Side-chain changes in a minibinder against Legionella Lrub_2460

The site on the Legionella UPF0125 protein Lrub_2460 posed a mixed chemical problem: hydrophobic and charged side chains lay together on its strands, beside a long loop and a basic helix. A 78-residue minibinder had to accommodate all three regions. No binder was made or assayed, and all structures and outcomes were computed.

Target sequence: MLFVIGPRPCMVNVEIIYMDDAGGVFHKKLTLPSGASVGDAVSQSQLYIQYPETQQLPLGIFSKPVTTATRLREGDRIEVYRPLTIDPKQKRRERAKHAGGRNRQRG

Starting binder: SIYPNYSDAQDDRVEEYVRENVDPDATDVVVEGYGETEDGDYFLLRVYYINADGEIRQLIVELDKEFFEYIMKDDENQ

Computed backbone of the complex, before any changes:
């Protein structure tokens, strides 16, 4: 078979992280062929088998949304996101009411 | 209260981390919860924040033990 010029490794190393709502952690480090997708990593990890609820959940890499079609790069960490349970804006308002006047906005 | 048992100081320390390492415009950071990796070497925080466009973002922060202990230290019991 014809060679691709260059010393590119044929594998990429990635990880998948999911935290459930009870503090349980699913954390898998995976090695996949170069060109593999987020979907390939999810399948190989058995995430959907161990945590079936994750099948409908959004995915991201370092806080940026991705899809199962997104191509993986070396060192990518796939994150599985849950629906919001806390409103950050409401917490900021409650904190301001009770803080006694200190403001950290500039610090 | 609808928020977990995390102090303003704990949230502020995580906000500094997020602004330095993830999104310099992050505001309103809230720690929602944490978990420990299977081998116990790392801790994961689930974090919400507001970006420059006013959108709520989720982030899973991986911390080594030393930094986790710094973030979670209890400043409220003087």
């Amino acid at each position: 078979m014809l060679f691709v010029i260059g010393p590119r490794p044929c594998m990429v190393n990635v990880e998948i992280i999911y935290m459930d709502d009870a503090g349980g952690v699913f954390h898998k480090k995976l090695t996949l062929p170069s060109g593999a997708s987020v979907g390939d990593a999810v399948s190989q990890s058995q995430l959907y088998i161990q945590y079936p609820e994750t099948q409908q959940l959004p995915l991201g890499i370092f806080s940026k949304p991705v899809t199962t079609a997104t191509r993986l790069r070396e060192g990518d960490r796939i994150e599985v996101y849950r629906p919001l349970t806390i409103d950050p804006k409401q917490k900021r308002r409650e904190r301001a009411k009770h803080a006694g006047g200190r403001n950290r906005q500039r610090g | 209260s609808i928020y977990p048992n995390y102090s303003d100081a704990q949230d502020d320390r995580v906000e500094e981390y997020v602004r330095e390492n993830v999104d310099p415009d992050a505001t309103d950071v809230v720690v929602e919860g944490y978990g420990e990796t299977e081998d116990g070497d790392y801790f994961l925080l689930r974090v919400y924040y507001i970006n420059a466009d006013g959108e709520i973002r989720q982030l899973i922060v991986e911390l080594d033990k030393e930094f986790f202990e710094y973030i979670m230290k209890d400043d409220e019991n003087q």

Each variant was built from and compared with the reference, the best design up to that point.

The first variant combined G54L, L59Y and I60V in the binder's third strand. G54 had grazed target K89, L59 had rested on target S63, and I60 had covered target I17, M19 and E79. The variant showed essentially unchanged predicted binding and was not kept. Y59 moved onto target F62, while V60 retained isoleucine's packing partners, suggesting that a smaller branched hydrophobe could serve.

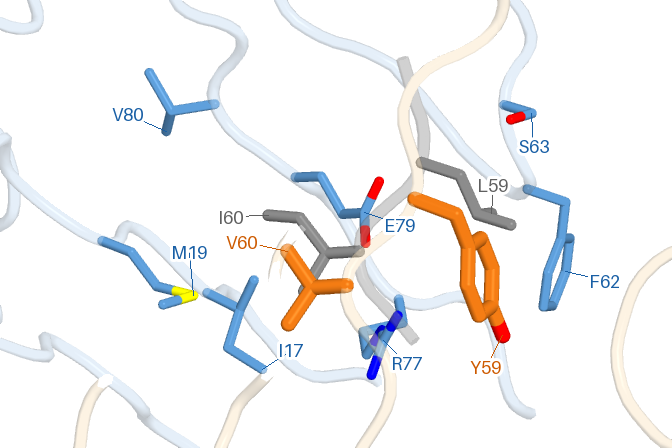
I60V and L59Y near target I17, M19, F62 and S63, with old side chains gray, new ones orange and target residues blue. Dashes in these pictures mark polar contacts in a single prediction; only those that persist from model to model count as bonds in the text.

E36D shortened a first-strand residue that had brushed target V25, and I60E charged the side chain over target I17, M19 and E79. This variant was predicted to bind worse and was dropped. No reliable pose emerged, but a carboxylate would plausibly be unwelcome against that hydrophobic and acidic patch.

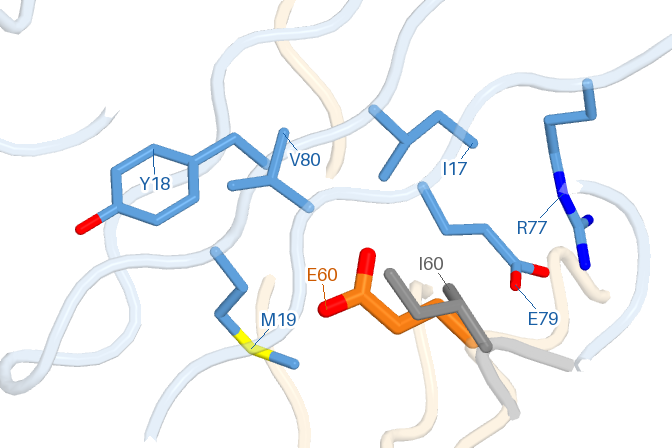
I60E beside target I17, M19, R77 and E79.

V31I and F43Y altered the first and second strands, where V31 had skimmed target I86 and F43 had lacked a lasting contact. For this pair, predicted binding was steady, and the reference stayed. I31 only grazed target K91 and Y43 found no partner, consistent with peripheral roles.

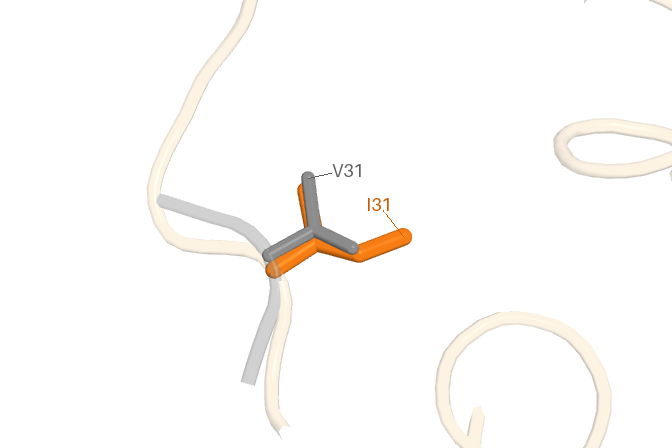
V31I, with no target residue near enough to draw.

E62M replaced a third-strand glutamate that had formed a salt bridge with target R77 while lying near target E15. When it was introduced, predicted binding improved, and the variant became the reference. M62 packed against target H27 and R77. Nonpolar contact and relief of charge repulsion probably outweighed the lost bridge.

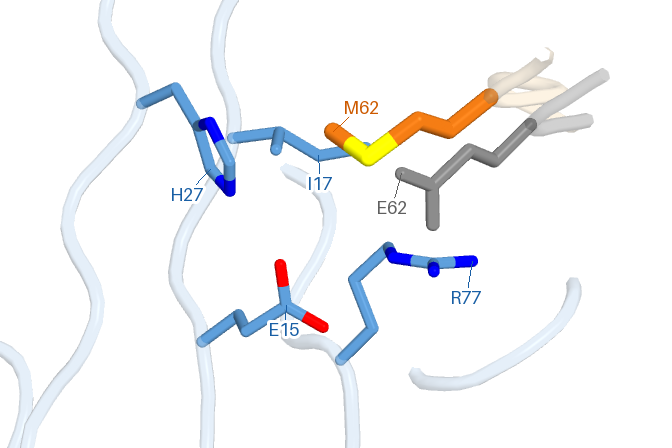
E62M among target E15, I17, H27 and R77.

G35V was paired with R46F. First-strand G35 had grazed target M19, G23 and V25, while second-strand R46 had contacted target M19 and R82 and hydrogen-bonded to the M19 backbone. The pair was predicted to strongly disfavor complex formation and was discarded. The pose shifted, with V35 on target V25 and F46 on target M19. Phenylalanine's inability to donate a side-chain hydrogen bond may have contributed, although neither change was isolated.

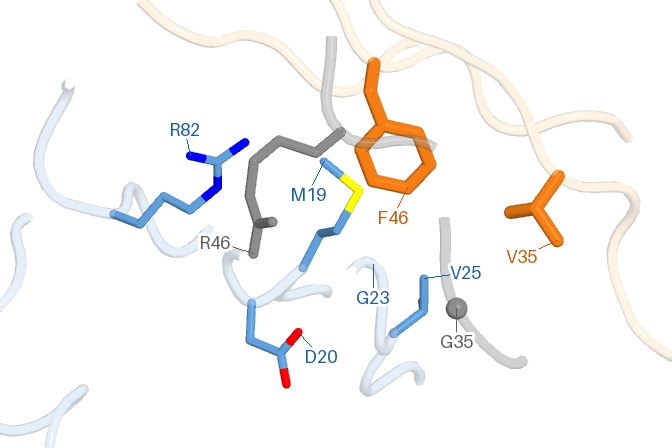
R46F and G35V near target M19, D20, V25 and R82.

Y3M, L44Y and Q58I came next. Y3 had touched target K91, and L44 had covered target I17, M19 and V25. Third-strand Q58 had packed against target Y81 and L84, with hydrogen bonds to target S63, Y81 and R82. In the model, the combination hurt binding greatly and was rejected. M3 disengaged, Y44 kept its partners, and I58 retained only target L84, making the lost hydrogen bonds a plausible cause.

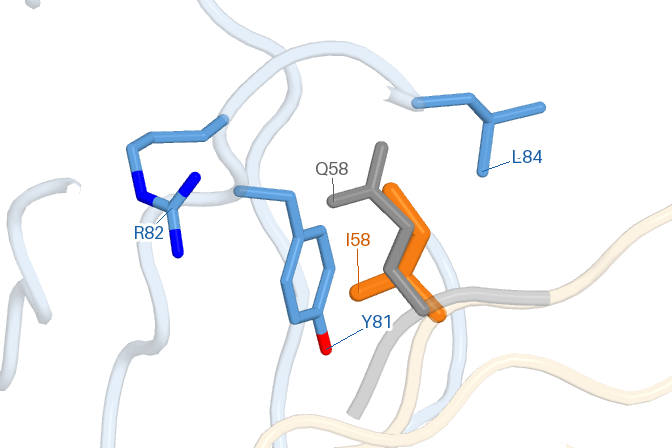
Q58I beside target Y81, R82 and L84.

G35Y and L45F enlarged two strand residues that had both lightly touched target M19. The variant showed poorer predicted binding and was set aside. Y35 lay against target M19, G23 and V25 and bonded to the target D20 backbone, while F45 remained marginal. The pose shifted, perhaps to accommodate the added bulk.

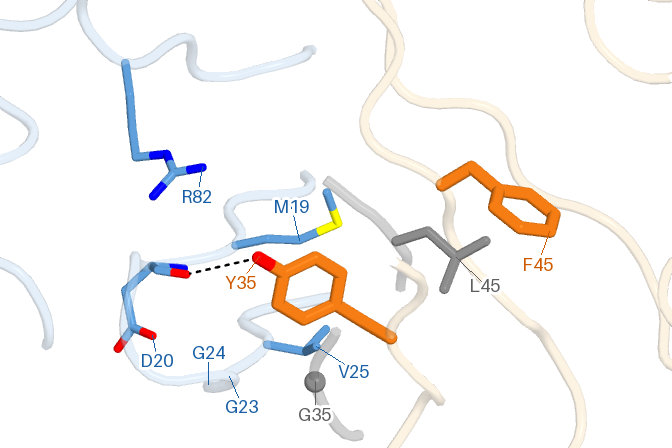
G35Y and L45F near target M19, D20, G23 and V25.

G35D and L45E placed acids at the same lightly engaged positions. This variant was expected to bind about equally well and was not adopted. D35 met target V25, and E45 stayed marginal. Binder R46 lost its bond to the target M19 backbone, so that bond alone appeared dispensable.

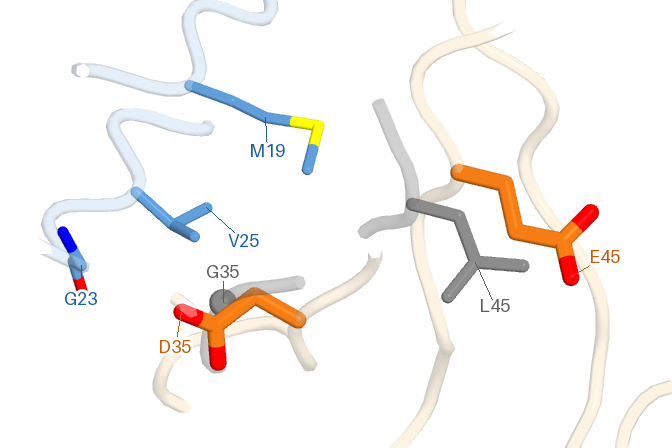
G35D and L45E near target M19, G23 and V25.

V31I returned with Y49F. V31 had grazed target K91, and second-strand Y49 had hydrogen-bonded to target S63. For this pair, predicted binding was higher, and both changes entered the reference. F49 still packed against target S63, I31 skimmed target I86, and binder Y48 gained hydrogen bonds to target T85. Given V31I's earlier neutral pairing, removing the hydroxyl was the likelier contributor, perhaps by letting the strand settle differently.

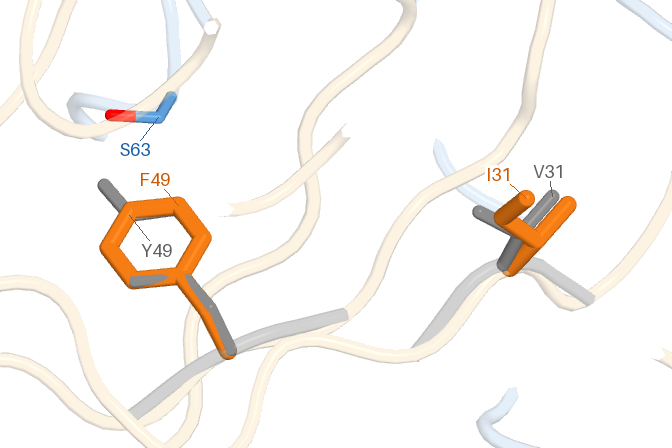
Y49F and V31I, with target S63.

R46M, Y48S and Q58W altered three hydrogen-bonding residues. R46 had bonded to target M19 and D20, Q58 to target Y81 and R82, and Y48 to target T85 while covering target L84, I86 and P88. When these changes were introduced, predicted binding declined, and the reference stood. In a shifted pose, M46 and W58 packed against target Y81, while S48 reached only target P88. The new packing apparently did not replace the lost loop contacts.

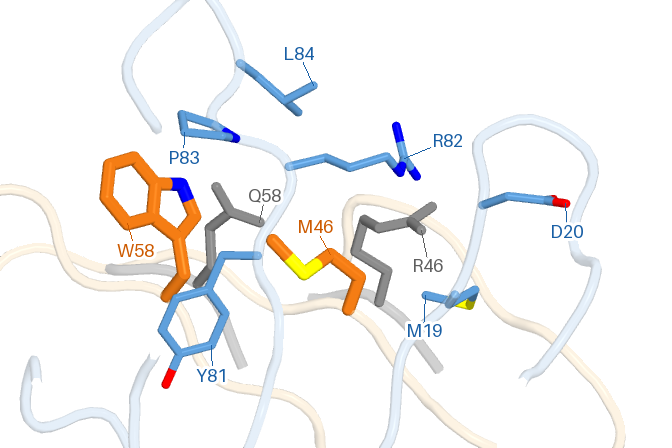
Q58W and R46M near target M19, Y81, R82 and P83.

D28P, E36L and I56F followed. Loop residue D28 had formed a salt bridge with target R92, E36 had grazed target G23 and V25, and I56 had packed against target L84 and P88. The set was computed to strongly disfavor complex formation and was dropped. P28 touched the target helix without pairing charges, L36 stayed peripheral, and F56 exchanged target P88 for D87. Losing the bridge and binder Y48's bonds to target T85 may both have mattered.

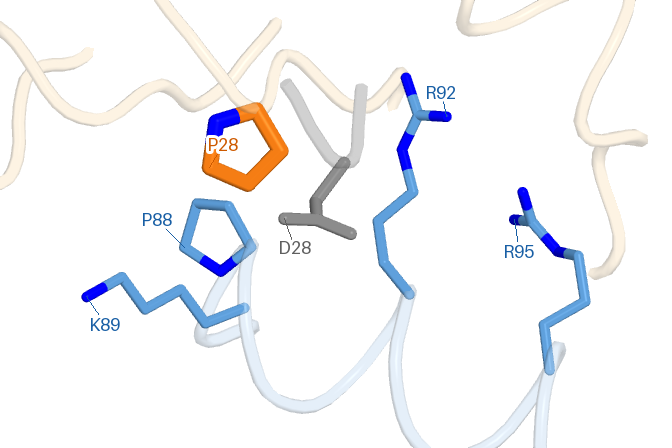
D28P beside target P88, K89, R92 and R95.

Binder changes E15D and V29S, at positions without stable contacts, accompanied Q58N, which shortened the glutamine engaging target Y81, R82 and L84. The combination hurt modelled binding and was not kept. S29 gained a backbone bond to target R92, but N58 retained only packing on target Y81. The shorter amide probably could not reach the target R82 backbone.

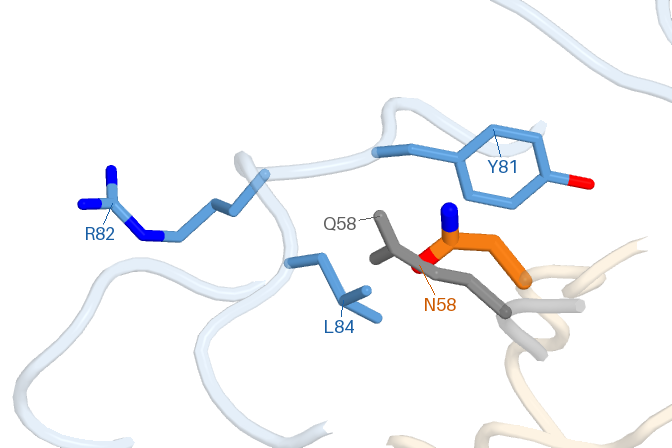
Q58N beside target Y81, R82 and L84.

R46F and Q58R replaced the residues bonded to target M19, D20, Y81 and R82, while L59G removed a side chain lying on target F62 and S63. The variant showed much poorer predicted binding and was discarded. F46 made no hydrogen bond, R58 kept the bond to target R82 but not Y81, and G59 scarcely touched the target. Polar and packing losses probably accumulated.

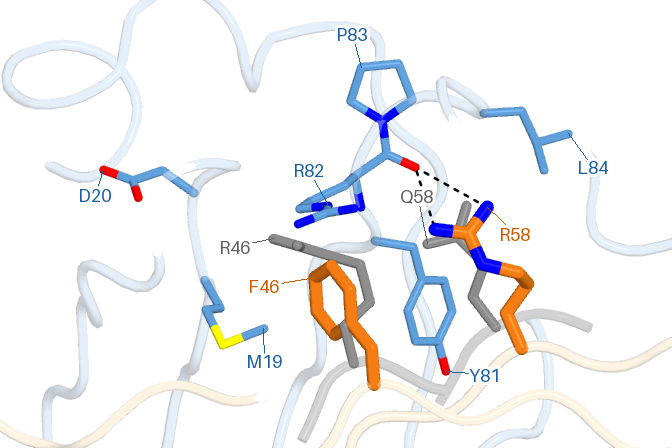
Q58R and R46F near target M19, D20, Y81, R82 and L84.

I31W and Y34V changed marginal first-strand contacts, and R46Y replaced the arginine bonded to target M19 and D20. This variant was predicted to bind about the same, leaving the reference in place. W31 and V34 made little or no contact, while Y46 packed against target M19 and R82 and bonded to the R82 backbone. Its hydroxyl may have supplied what phenylalanine lacked.

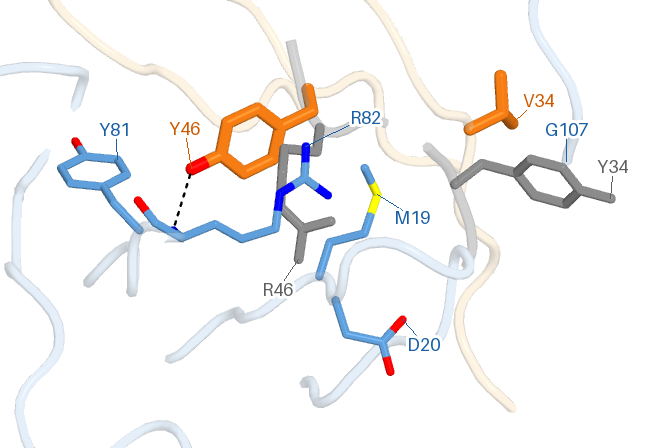
R46Y and Y34V near target M19, D20, Y81 and R82.

D12Q neutralized a first-helix residue with no persistent target contact in the reference. For this change, predicted binding was steady, and it was not retained. Q12 also lacked a partner, which probably explained the indifference.

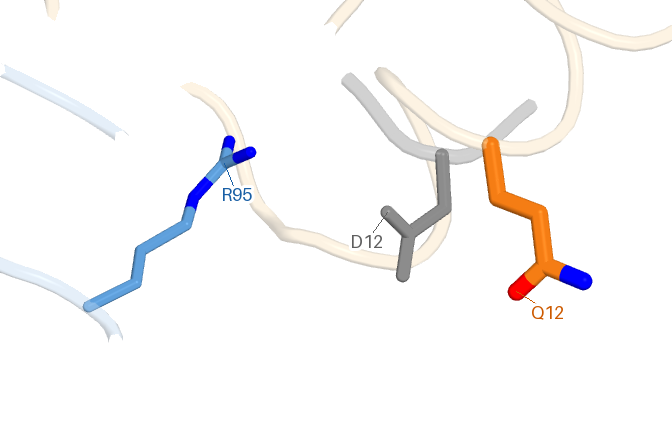
D12Q, with target R95.

V29A and F67M, at positions lacking stable contacts, were combined with G35V, where glycine had grazed target M19, G23 and V25. When they were introduced, predicted binding improved, and all three were kept. V35 packed against all three target residues, binder Y42 bonded to target H27, and binder L44 regained target I17. Valine plausibly filled spare space, although its effect was not isolated. Its presence here pointed toward R46F as the liability in their earlier pairing.

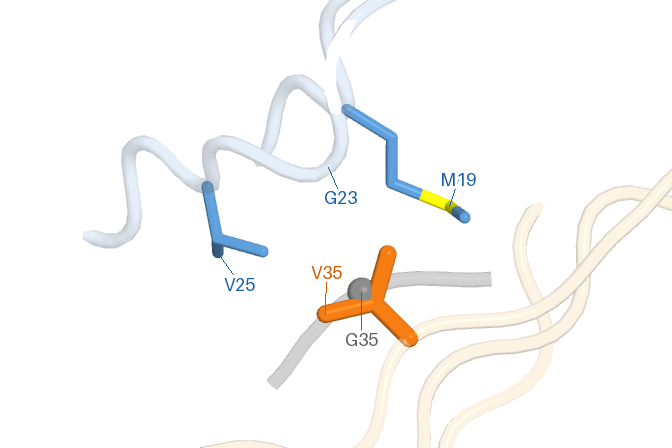
G35V against target M19, G23 and V25.

This last variant, carrying V29A, V31I, G35V, Y49F, E62M and F67M, was the best overall. It was predicted to bind far better than the start, with a confidently modelled interface.

Final binder: SIYPNYSDAQDDRVEEYVRENVDPDATDAVIEGYVETEDGDYFLLRVYFINADGEIRQLIVMLDKEMFEYIMKDDENQ

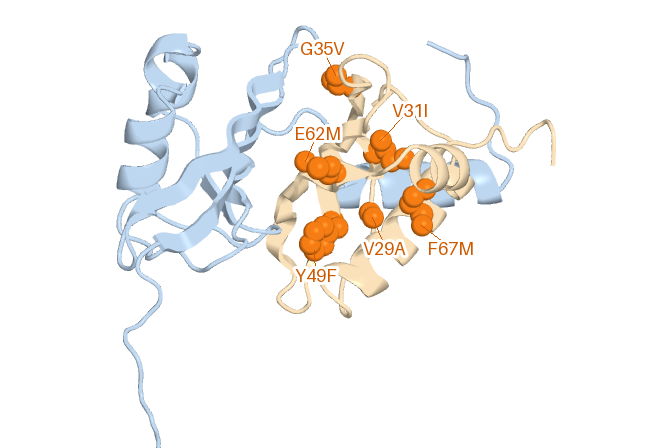
The final complex, with the target pale blue, the binder pale orange and side chains differing from the start as orange spheres.

The predictions favored moderate hydrophobes at binder positions 35, 44, 60 and 62, spanning target I17, M19, V25 and H27. Along the target loop, they favored binder Y48 and Q58 for combined packing and hydrogen bonding, supported by I56. They also favored arginine or tyrosine at binder 46, phenylalanine at 49, a sizeable side chain at 59, and aspartate at 28 opposite target R92. They disfavored glutamate at binder 62 and, on evidence from combined changes only, glutamate at 60, phenylalanine at 46, tyrosine at 35, proline at 28 and every tested replacement of Y48 or Q58.